Mutations in an antibody Fv directed at a DUF2513 domain-containing protein

The target was a DUF2513 domain-containing protein from Alphaproteobacteria, possibly a single domain of the full protein. The site comprised two helical stretches and the long loop between them, a surface rich in acidic side chains mixed with hydrophobic and basic ones.

Target sequence: MKRDDDLIRCLLLKMEESEYSDYVCSLTIGSEPEEEREYFHLQLLSDAGYVLETGHHSGVFRLTNQGYDYLNTIRDGEIWNKTKVAAKGVGGGTFEIIKDIATAYIKAELKLRLGLDL

Starting antibody Fv: VH: QVQLVQSGAEVKKPGASVKVSCKASGYTFTKTFMHWVRQAPGQGLEWMGYIDSKYGRIKYNEKFKGKATMTSDTSASTAYMELSSLRSDDTAVYYCARSSNAHSAMNYWGQGTTVTVSS VL: DIVMTQSPSTLSASVGDRVTITCKASQSIAILLAWYQQKPGKAPKLLISDADYLRSGVPSRFSGSGSGTEFTLTISSLQPDDFATYFCQQHFKETQTFGQGTKLEIK

In silico complex, binder last:
């Protein structure tokens, strides 16, 4: 199963928008491929320290501070679109490479709009 | 096979109440969300709210707070929606629908329950 | 609440036509848009989730696209079974909202 970085971003956005501090995604009898795909991506986020599954195979996740920081670099739709194109041009990327690319676009925008040189 | 079977059609007078049931089978009831969706005659779909039977989390559309009450019975794999103080404009088809979480599309729907409120 | 606006409200078409239905969100919903088909007297059927993810058992003539605030449902070659009402729905927020519907009628 391939990592879908759009789904990764959407999961982080959904977790931030939740009224609760946790996010439920459990696999069960009758689970559909979409539920398995979502759970797989939550596991990838957990591997990166961006979410935390609260208990062994609980299906209950919370967003970590590192997850919030990653989301903040890719939250803006224009930044995200540019970042995806750039990451695809170099054969894809790790979360760290995606973060670095997004940060570079943020810095360029700040320089253009505000004259800041970060 | 995931299946949602709703209780039968109801005819009520204004001021009465009605309780619609939705019995689920073919999946783990406590690991999913049950939504209720209203469709008035000739109208579109209107989300009423959801219940998460595992954690007892309930979210109502503000329009239906005080009108609708959602409950569940996990031992019976059944969700319920009660409408109080019925008026003629509560006449609609009421659907239950399942999603995997609060931010997922509704992938399975009950057959609908027609509630008719007439004087 | 996120307002979902569909266009057109009614669409007349013939078997074999390519049809497109548009859904606009009042704010960004990323890709978290679903499409449903509803026939008279029947419950809605989920066709597409996540803007472009075709659900199991849905014919490949159905496709979705879009992100942010603008989304489309396309039927590449209309079949008799496709005359129905279509609804979009955002599944980004816990408070979910539907578009008003698009009735696809035989010409």
């Amino acid at each position: 199963m391939k990592r879908d970085d759009d789904l990764i971003r959407c999961l982080l956005l959904k977790m931030e928008e939740s009224e609760y501090s946790d996010y439920v995604c459990s696999l069960t009898i009758g689970s559909e491929p979409e539920e398995e795909r979502e759970y797989f991506h939550l596991q990838l986020l957990s591997d990166a320290g961006y979410v935390l599954e609260t208990g062994h195979h609980s299906g209950v996740f919370r967003l970590t501070n590192q997850g919030y920081d990653y989301l903040n670099t890719i939250r803006d739709g224009e930044i995200w679109n540019k970042t995806k194109v750039a990451a695809k041009g170099v054969g894809g990327g790790t979360f760290e490479i995606i973060k670095d690319i997004a940060t570079a676009y943020i810095k360029a925008e700040l320089k253009l709009r505000l004259g800041l040189d970060l | 096979q995931v299946q949602l079977v709703q209780s039968g059609a109801e005819v009520k007078k204004p001021g009465a109440s009605v309780k619609v049931s939705c019995k689920a089978s073919g999946y783990t009831f406590t690991k999913t969300f049950m939504h209720w969706v209203r469709q008035a005659p000739g109208q579109g779909l209107e989300w009423m709210g959801y219940i998460d039977s595992k954690y007892g989390r309930i979210k109502y559309n503000e329009k239906f707070k005080g009108k609708a009450t959602m409950t569940s019975d996990t031992s019976a794999s059944t969700a319920y929606m009660e409408l109080s103080s019925l008026r003629s404009d509560d006449t609609a088809v009421y659907y239950c629908a399942r999603s995997s979480n609060a931010h997922s599309a509704m992938n399975y729907w009950g057959q609908g329950t027609t509630v008719t409120v007439s004087s | 609440d996120i307002v979902m606006t569909q266009s057109p409200s009614t669409l007349s078409a013939s078997v074999g036509d390519r049809v497109t239905i548009t859904c606009k969100a009042s704010q960004s919903i990323a890709i978290l848009l679903a499409w449903y088909q509803q026939k008279p007297g029947k419950a809605p059927k989920l066709l597409i989730s996540d803007a472009d993810y075709l659900r199991s058992g849905v014919p490949s003539r159905f496709s979705g696209s879009g992100s942010g605030t603008e989304f489309t449902l396309t039927i590449s070659s209309l079949q008799p079974d496709d005359f129905a009402t279509y609804f979009c729905q955002q599944h980004f927020k816990e408070t979910q909202t539907f578009g008003q519907g698009t009735k696809l009628e035989i010409k």

Residues were numbered sequentially along each chain, without an antibody numbering scheme. All structures and binding effects described here were inferred by computation, and none was observed experimentally.

In the starting model, the light chain lay along the target helix running from D6 to E17 and also reached target E34 in the second helix. The heavy chain covered much of the intervening loop, along with target K14, E35 and E38. Each variant was built on the best design so far and compared with it.

Variant 1. The likely effect of light-chain Y53A was that binding became neither stronger nor weaker. In CDR-L2, the tyrosine had rested against target E34, whereas alanine made no lasting contact. Light-chain R55 also lost its packing and salt bridge with E34, and heavy-chain N107 no longer packed against target E32. These contacts appeared dispensable in the starting design, but removing them brought no benefit, and the mutation was not kept.

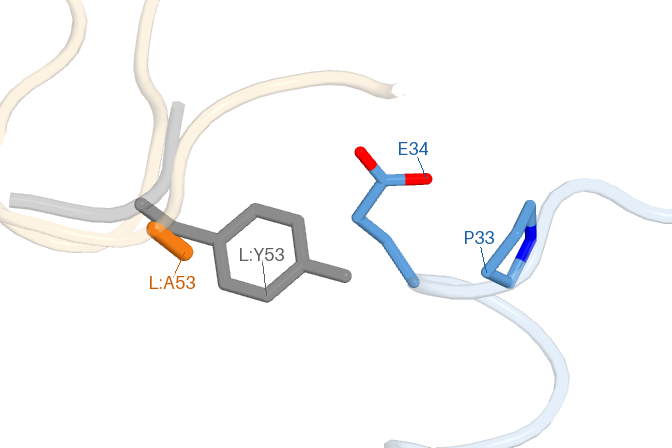
Light-chain Y53A beside target P33 and E34, with the old side chain in gray, the new one in orange and target residues in blue. Only one of the repeated predictions is pictured each time, with dashes for its possible hydrogen bonds; the description keeps to bonds found in a majority of the models.

Variant 2. The predicted outcome of heavy-chain H103W for engagement of the target was essentially no change. The CDR-H3 histidine had lain against target K14 and shared a backbone hydrogen bond with it. Tryptophan lost that bond but spread across target K14, S18 and Y23, while heavy-chain F33 came into contact with target V24. The wider packing may have offset the missing hydrogen bond. Histidine was retained.

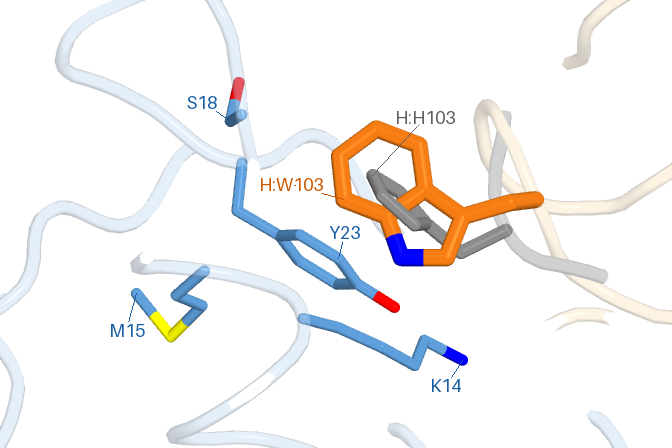
Heavy-chain H103W with target K14, M15, S18 and Y23.

Variant 3. In comparison to the best design so far, the binder carrying heavy-chain T28N and Y108P showed about the same computed affinity. In CDR-H1, asparagine still touched target T28 but lacked the hydrogen bond that threonine had made to it. In CDR-H3, proline gave up the tyrosine's hydrogen bond and packing with target E32, and neighboring heavy-chain N107 also stopped packing there. The lost bonds may have been worth little, as is common where water can replace a polar partner. Neither mutation was carried forward.

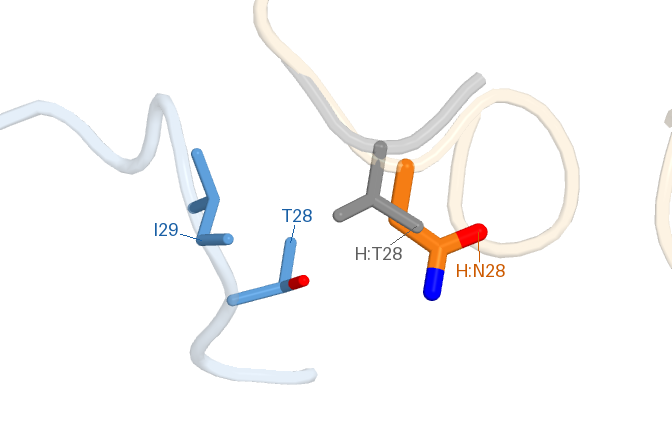
Heavy-chain T28N with target T28 and I29.

Variant 4. Given heavy-chain T28P and light-chain E94R, the binder was expected to bind the target no differently. Proline in CDR-H1 stayed against target T28 without the threonine's hydrogen bond. In CDR-L3, the glutamate had hydrogen-bonded to target S18 while sitting near the like-charged E19; arginine instead lay against target E19 and Y20 and hydrogen-bonded to Y20. Light-chain S49 gained a hydrogen bond to target E34, and light-chain F92 lost contact with target E17. Any relief of charge repulsion may have been balanced by the losses, and both mutations were set aside.

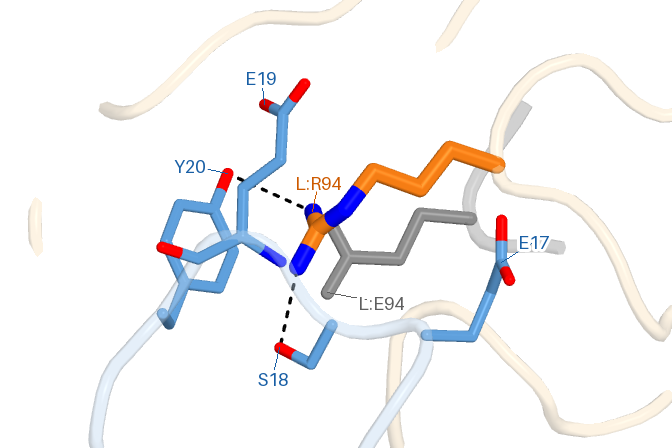
Light-chain E94R with target E17, S18, E19 and Y20.

Variant 5. Carrying heavy-chain Y108N, the binder was predicted to be about as strong as the best design so far. The shorter asparagine only grazed target E32, where the CDR-H3 tyrosine had supplied both packing and a hydrogen bond. Tested alone, this mutation supported the inference from variant 3 that the tyrosine's contact added little. The starting design remained in place.

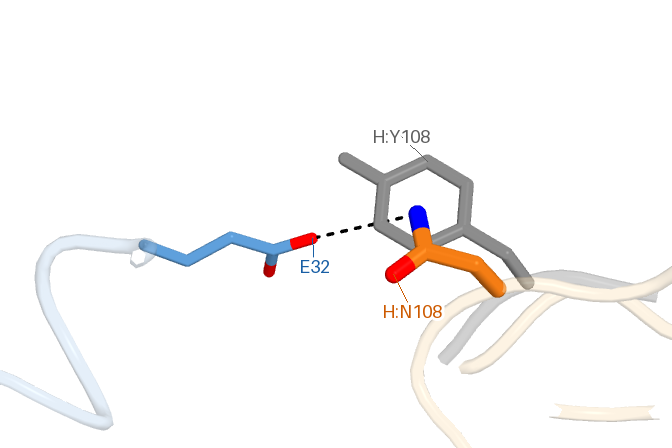
Heavy-chain Y108N with target E32.

Variant 6. The variant with heavy-chain R57V and N101Y was assessed against the best design so far, and its predicted binding was judged far worse. In CDR-H2, R57 had leaned on target Y20 and formed a salt bridge with target D22. In CDR-H3, N101 had hydrogen-bonded to target Y23 and E38 and packed against Y23. The variant could not be placed reliably on the target, so its contacts were unknown. Valine could not supply the salt bridge, and tyrosine may have been too bulky for the asparagine's place, but the pairing left these causes unresolved. Both mutations were rejected.

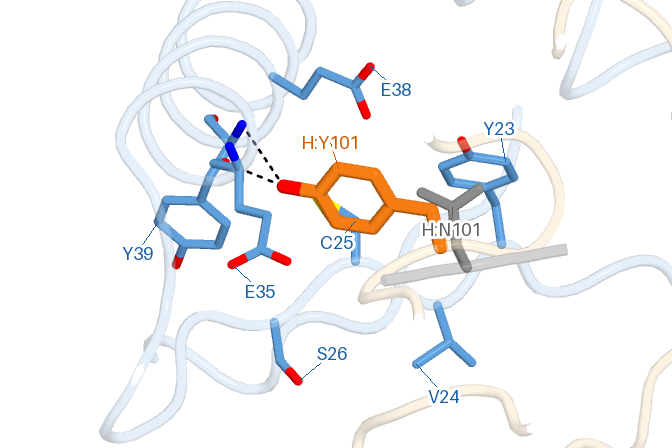
Heavy-chain N101Y with target Y23, V24, C25, E35 and E38.

Variant 7. The modelled effect of heavy-chain K31Q and N101I was that binding stayed about level. Glutamine in CDR-H1 touched target S26 and T28, as lysine had. Isoleucine in CDR-H3 exchanged the hydrogen bonds to target Y23 and E38 for nonpolar contact with Y23 and C25, and heavy-chain N107 lost its packing against target E32. Heavy-chain position 101 thus seemed able to accept a medium-sized hydrophobic side chain, at least in this pairing. Neither mutation was kept.

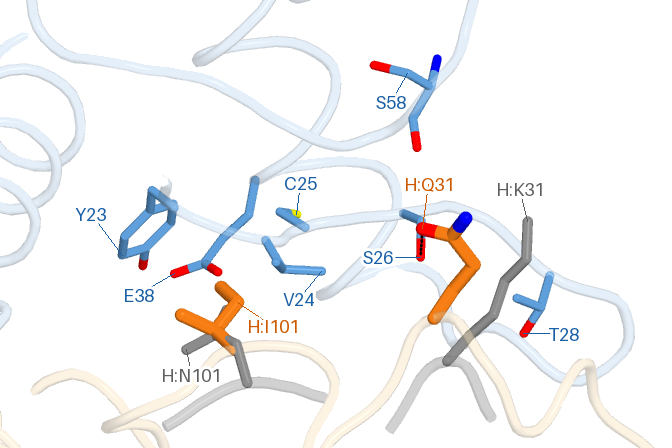
Heavy-chain N101I and K31Q with target Y23, C25, S26, T28 and E38.

Variant 8. The computed outcome of heavy-chain T32Y and S100L for engagement of the target was a large improvement. The CDR-H1 threonine had made no consistent contact, whereas tyrosine reached target E35, lying against it and forming a hydrogen bond. In CDR-H3, leucine preserved the serine's contact with E35 and extended to target C25. Elsewhere, heavy-chain H103 gained a hydrogen bond to target S18, light-chain E94 packed against S18, and heavy-chain N107 lost its packing with target E32. The larger side chains plausibly filled unused space around E35, although neither was tested alone. Both were carried forward.

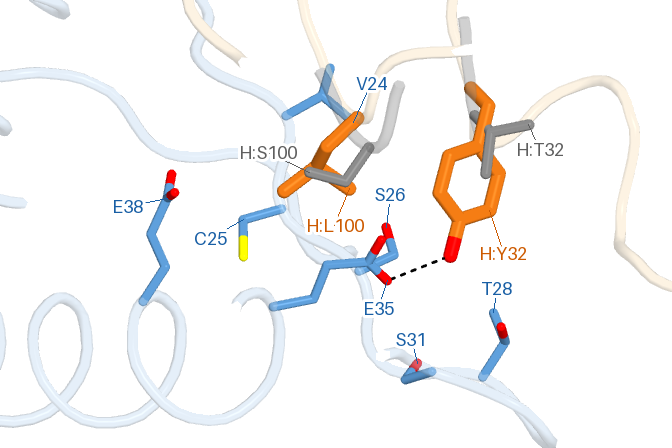
Heavy-chain S100L and T32Y with target V24, C25, S31, E35 and E38.

Variant 9. In comparison to the best design so far, the binder carrying light-chain F92L showed a gain in predicted affinity. Leucine in CDR-L3 met the same target residues as phenylalanine, L13 and E17, so the contacts did not explain the gain. A smaller, branched side chain may simply have fitted the helix surface more comfortably than a rigid ring. The mutation was adopted.

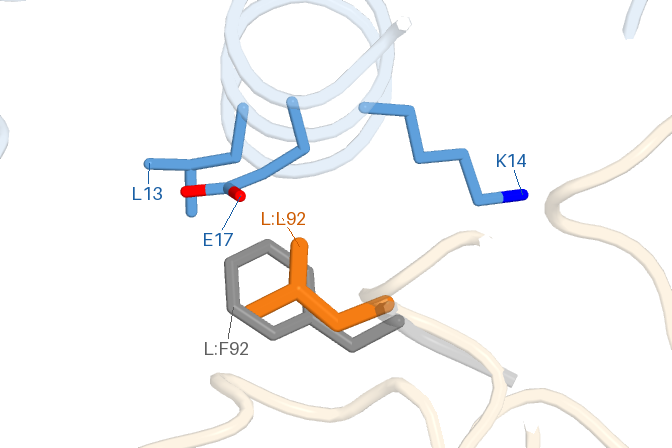
Light-chain F92L with target L13, K14 and E17.

Variant 10. Given light-chain L32F, the binder was expected to bind the target worse. Like leucine, the CDR-L1 phenylalanine sat against target C10 and K14, but light-chain I31 lost contact with target D6 and light-chain L92 with target L13. Heavy-chain T28 gained a backbone-to-backbone hydrogen bond with target I29, and heavy-chain Y32 bonded to the backbone of target G30 and S31. This pattern suggested that the larger ring pushed the light chain away from the helix, at a cost the new bonds did not repay. The mutation was rejected.

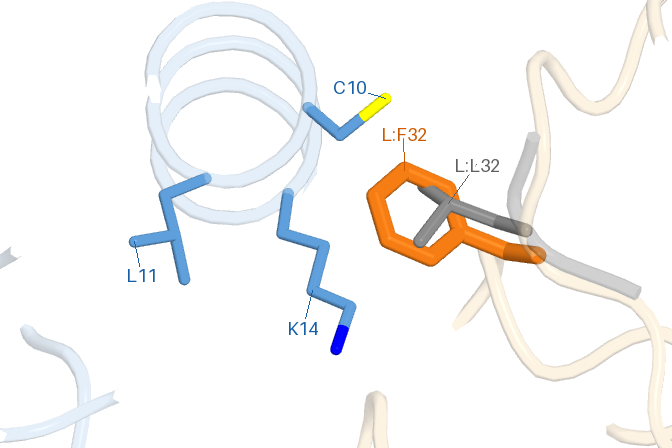
Light-chain L32F with target C10, L11 and K14.

Variant 11. Carrying light-chain Y53T, the binder was predicted to be much weaker than the best design so far. By this stage the CDR-L2 tyrosine rested against target R37 as well as E34. With threonine, no dependable arrangement of the complex emerged. Loss of the ring was not a sufficient explanation, because alanine had been tolerated in variant 1. The tyrosine may have mattered more in the updated interface, or the β-branched threonine may have suited this loop poorly. Tyrosine was retained.

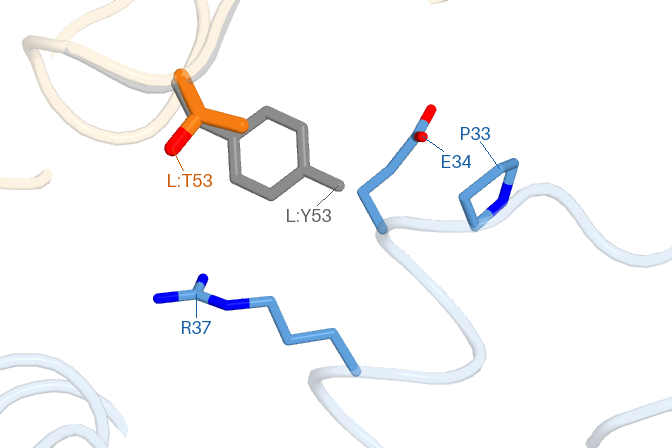
Light-chain Y53T, overlaid on the earlier design's pose, with target P33, E34 and R37.

Variant 12. The light-chain A30Y variant was assessed against the best design so far, and its modelled binding was judged roughly equivalent. The CDR-L1 alanine had only brushed target R9, C10 and L13. Tyrosine settled against L13, but light-chain L92 lost that same residue and light-chain I31 lost target D6. Heavy-chain R98 gained a hydrogen bond to the backbone of target G30, while light-chain D50 formed a salt bridge with target K14 and approached the like-charged E38. The ring appeared to redistribute contacts without net benefit, and it was not kept.

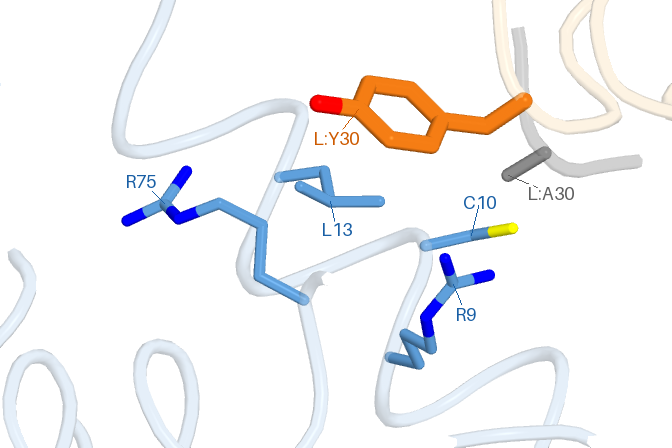
Light-chain A30Y with target R9, C10, L13 and R75.

Variant 13. The predicted effect of light-chain L32A was that binding became stronger. Alanine made only glancing contact with target C10 and K14, where leucine had packed. Around it, however, light-chain A30 met target C10, light-chain I31 reached target L7, and light-chain D50 formed a salt bridge with K14. Packing was lost between light-chain L92 and target E17, and between light-chain E94 and target S18 and E19. Together with variant 10, this suggested that less bulk at this CDR-L1 position let neighboring residues approach the helix. The mutation was carried forward.

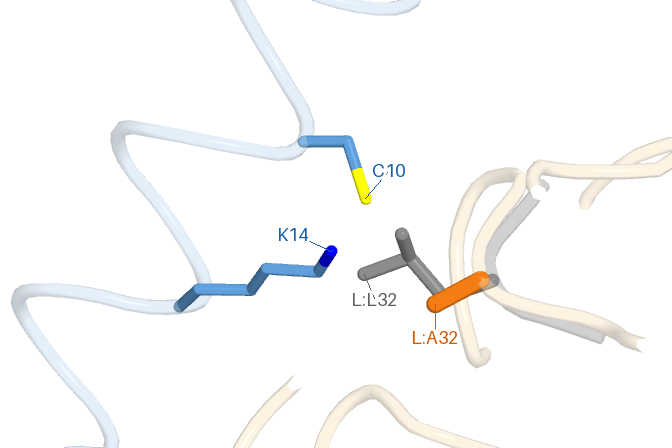
Light-chain L32A with target C10 and K14.

Variant 14. The computed outcome of heavy-chain R57S for engagement of the target was a large loss. The CDR-H2 arginine had combined packing against target Y20 with a salt bridge to target D22, and the serine variant yielded no trustworthy model of the complex. Serine, like the valine in variant 6, lacked both the reach and the charge of arginine, which probably accounted for the loss. Removing R57 could therefore have sufficed in that earlier variant, leaving the effect of N101Y uncertain. Arginine was retained.

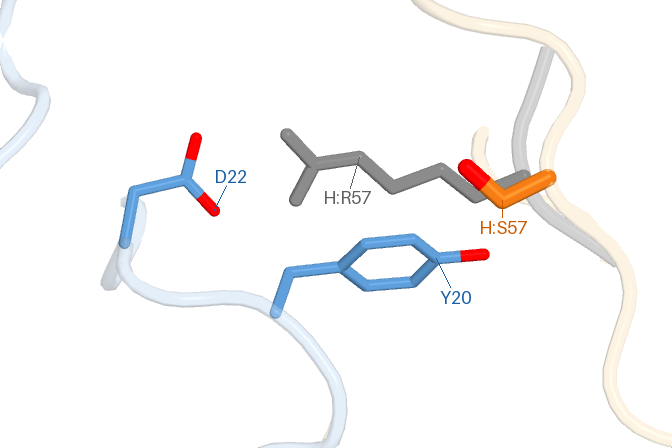
Heavy-chain R57S, overlaid on the earlier design's pose, with target Y20 and D22.

Variant 15. In comparison to the best design so far, the binder carrying heavy-chain Y108N showed no appreciable change in predicted affinity. As in variant 5, asparagine gave up the tyrosine's hydrogen bond and packing and scarcely reached target E32. This time heavy-chain R98 and light-chain R55 formed salt bridges with E32, and heavy-chain N107 hydrogen-bonded to it, which may have compensated. The mutation was not kept.

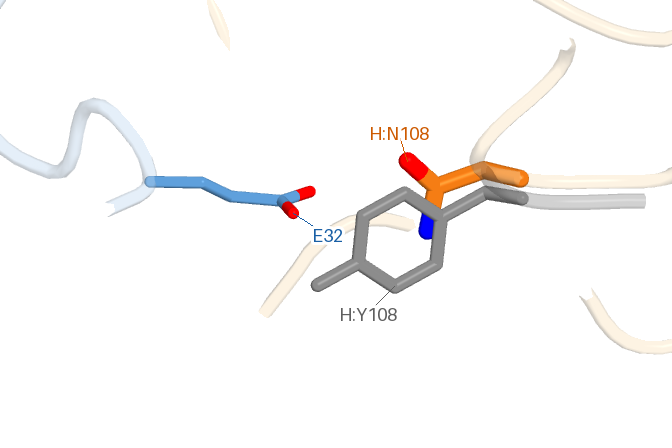
Heavy-chain Y108N beside target E32.

The best design overall was variant 13, which carried heavy-chain T32Y and S100L with light-chain F92L and L32A. It was predicted to bind far better than the starting design, and its interface was modelled with confidence.

Final design: VH: QVQLVQSGAEVKKPGASVKVSCKASGYTFTKYFMHWVRQAPGQGLEWMGYIDSKYGRIKYNEKFKGKATMTSDTSASTAYMELSSLRSDDTAVYYCARSLNAHSAMNYWGQGTTVTVSS VL: DIVMTQSPSTLSASVGDRVTITCKASQSIAIALAWYQQKPGKAPKLLISDADYLRSGVPSRFSGSGSGTEFTLTISSLQPDDFATYFCQQHLKETQTFGQGTKLEIK

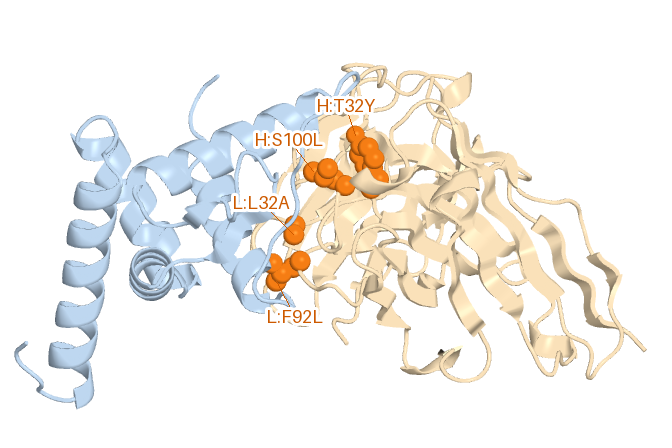
The whole final complex, with the target in pale blue, the binder in pale orange and the side chains that differ from the start as orange spheres.

Against this target, the predictions favored a heavy chain that combined packing with polar partners for the acidic residues. The clearest requirement was arginine at heavy-chain position 57, facing target Y20 and D22. The largest gain came jointly from tyrosine at heavy-chain position 32 and leucine at 100, around target E35 and C25. Salt bridges from heavy-chain K59 and R98 and light-chain R55 and K93 accompanied these contacts, although those positions were never varied. Heavy-chain positions 28, 31, 103 and 108 tolerated the replacements tried, and 101 accepted either asparagine or isoleucine.

On the light chain, the predictions favored modest aliphatic side chains against the helix bearing target C10, L13 and K14, with alanine at light-chain position 32 and leucine at 92. Tyrosine remained the safer choice at light-chain position 53, beside target E34 and R37. The predictions disfavored a bulky ring at light-chain position 32, threonine at light-chain position 53, and a short, uncharged side chain in place of heavy-chain R57.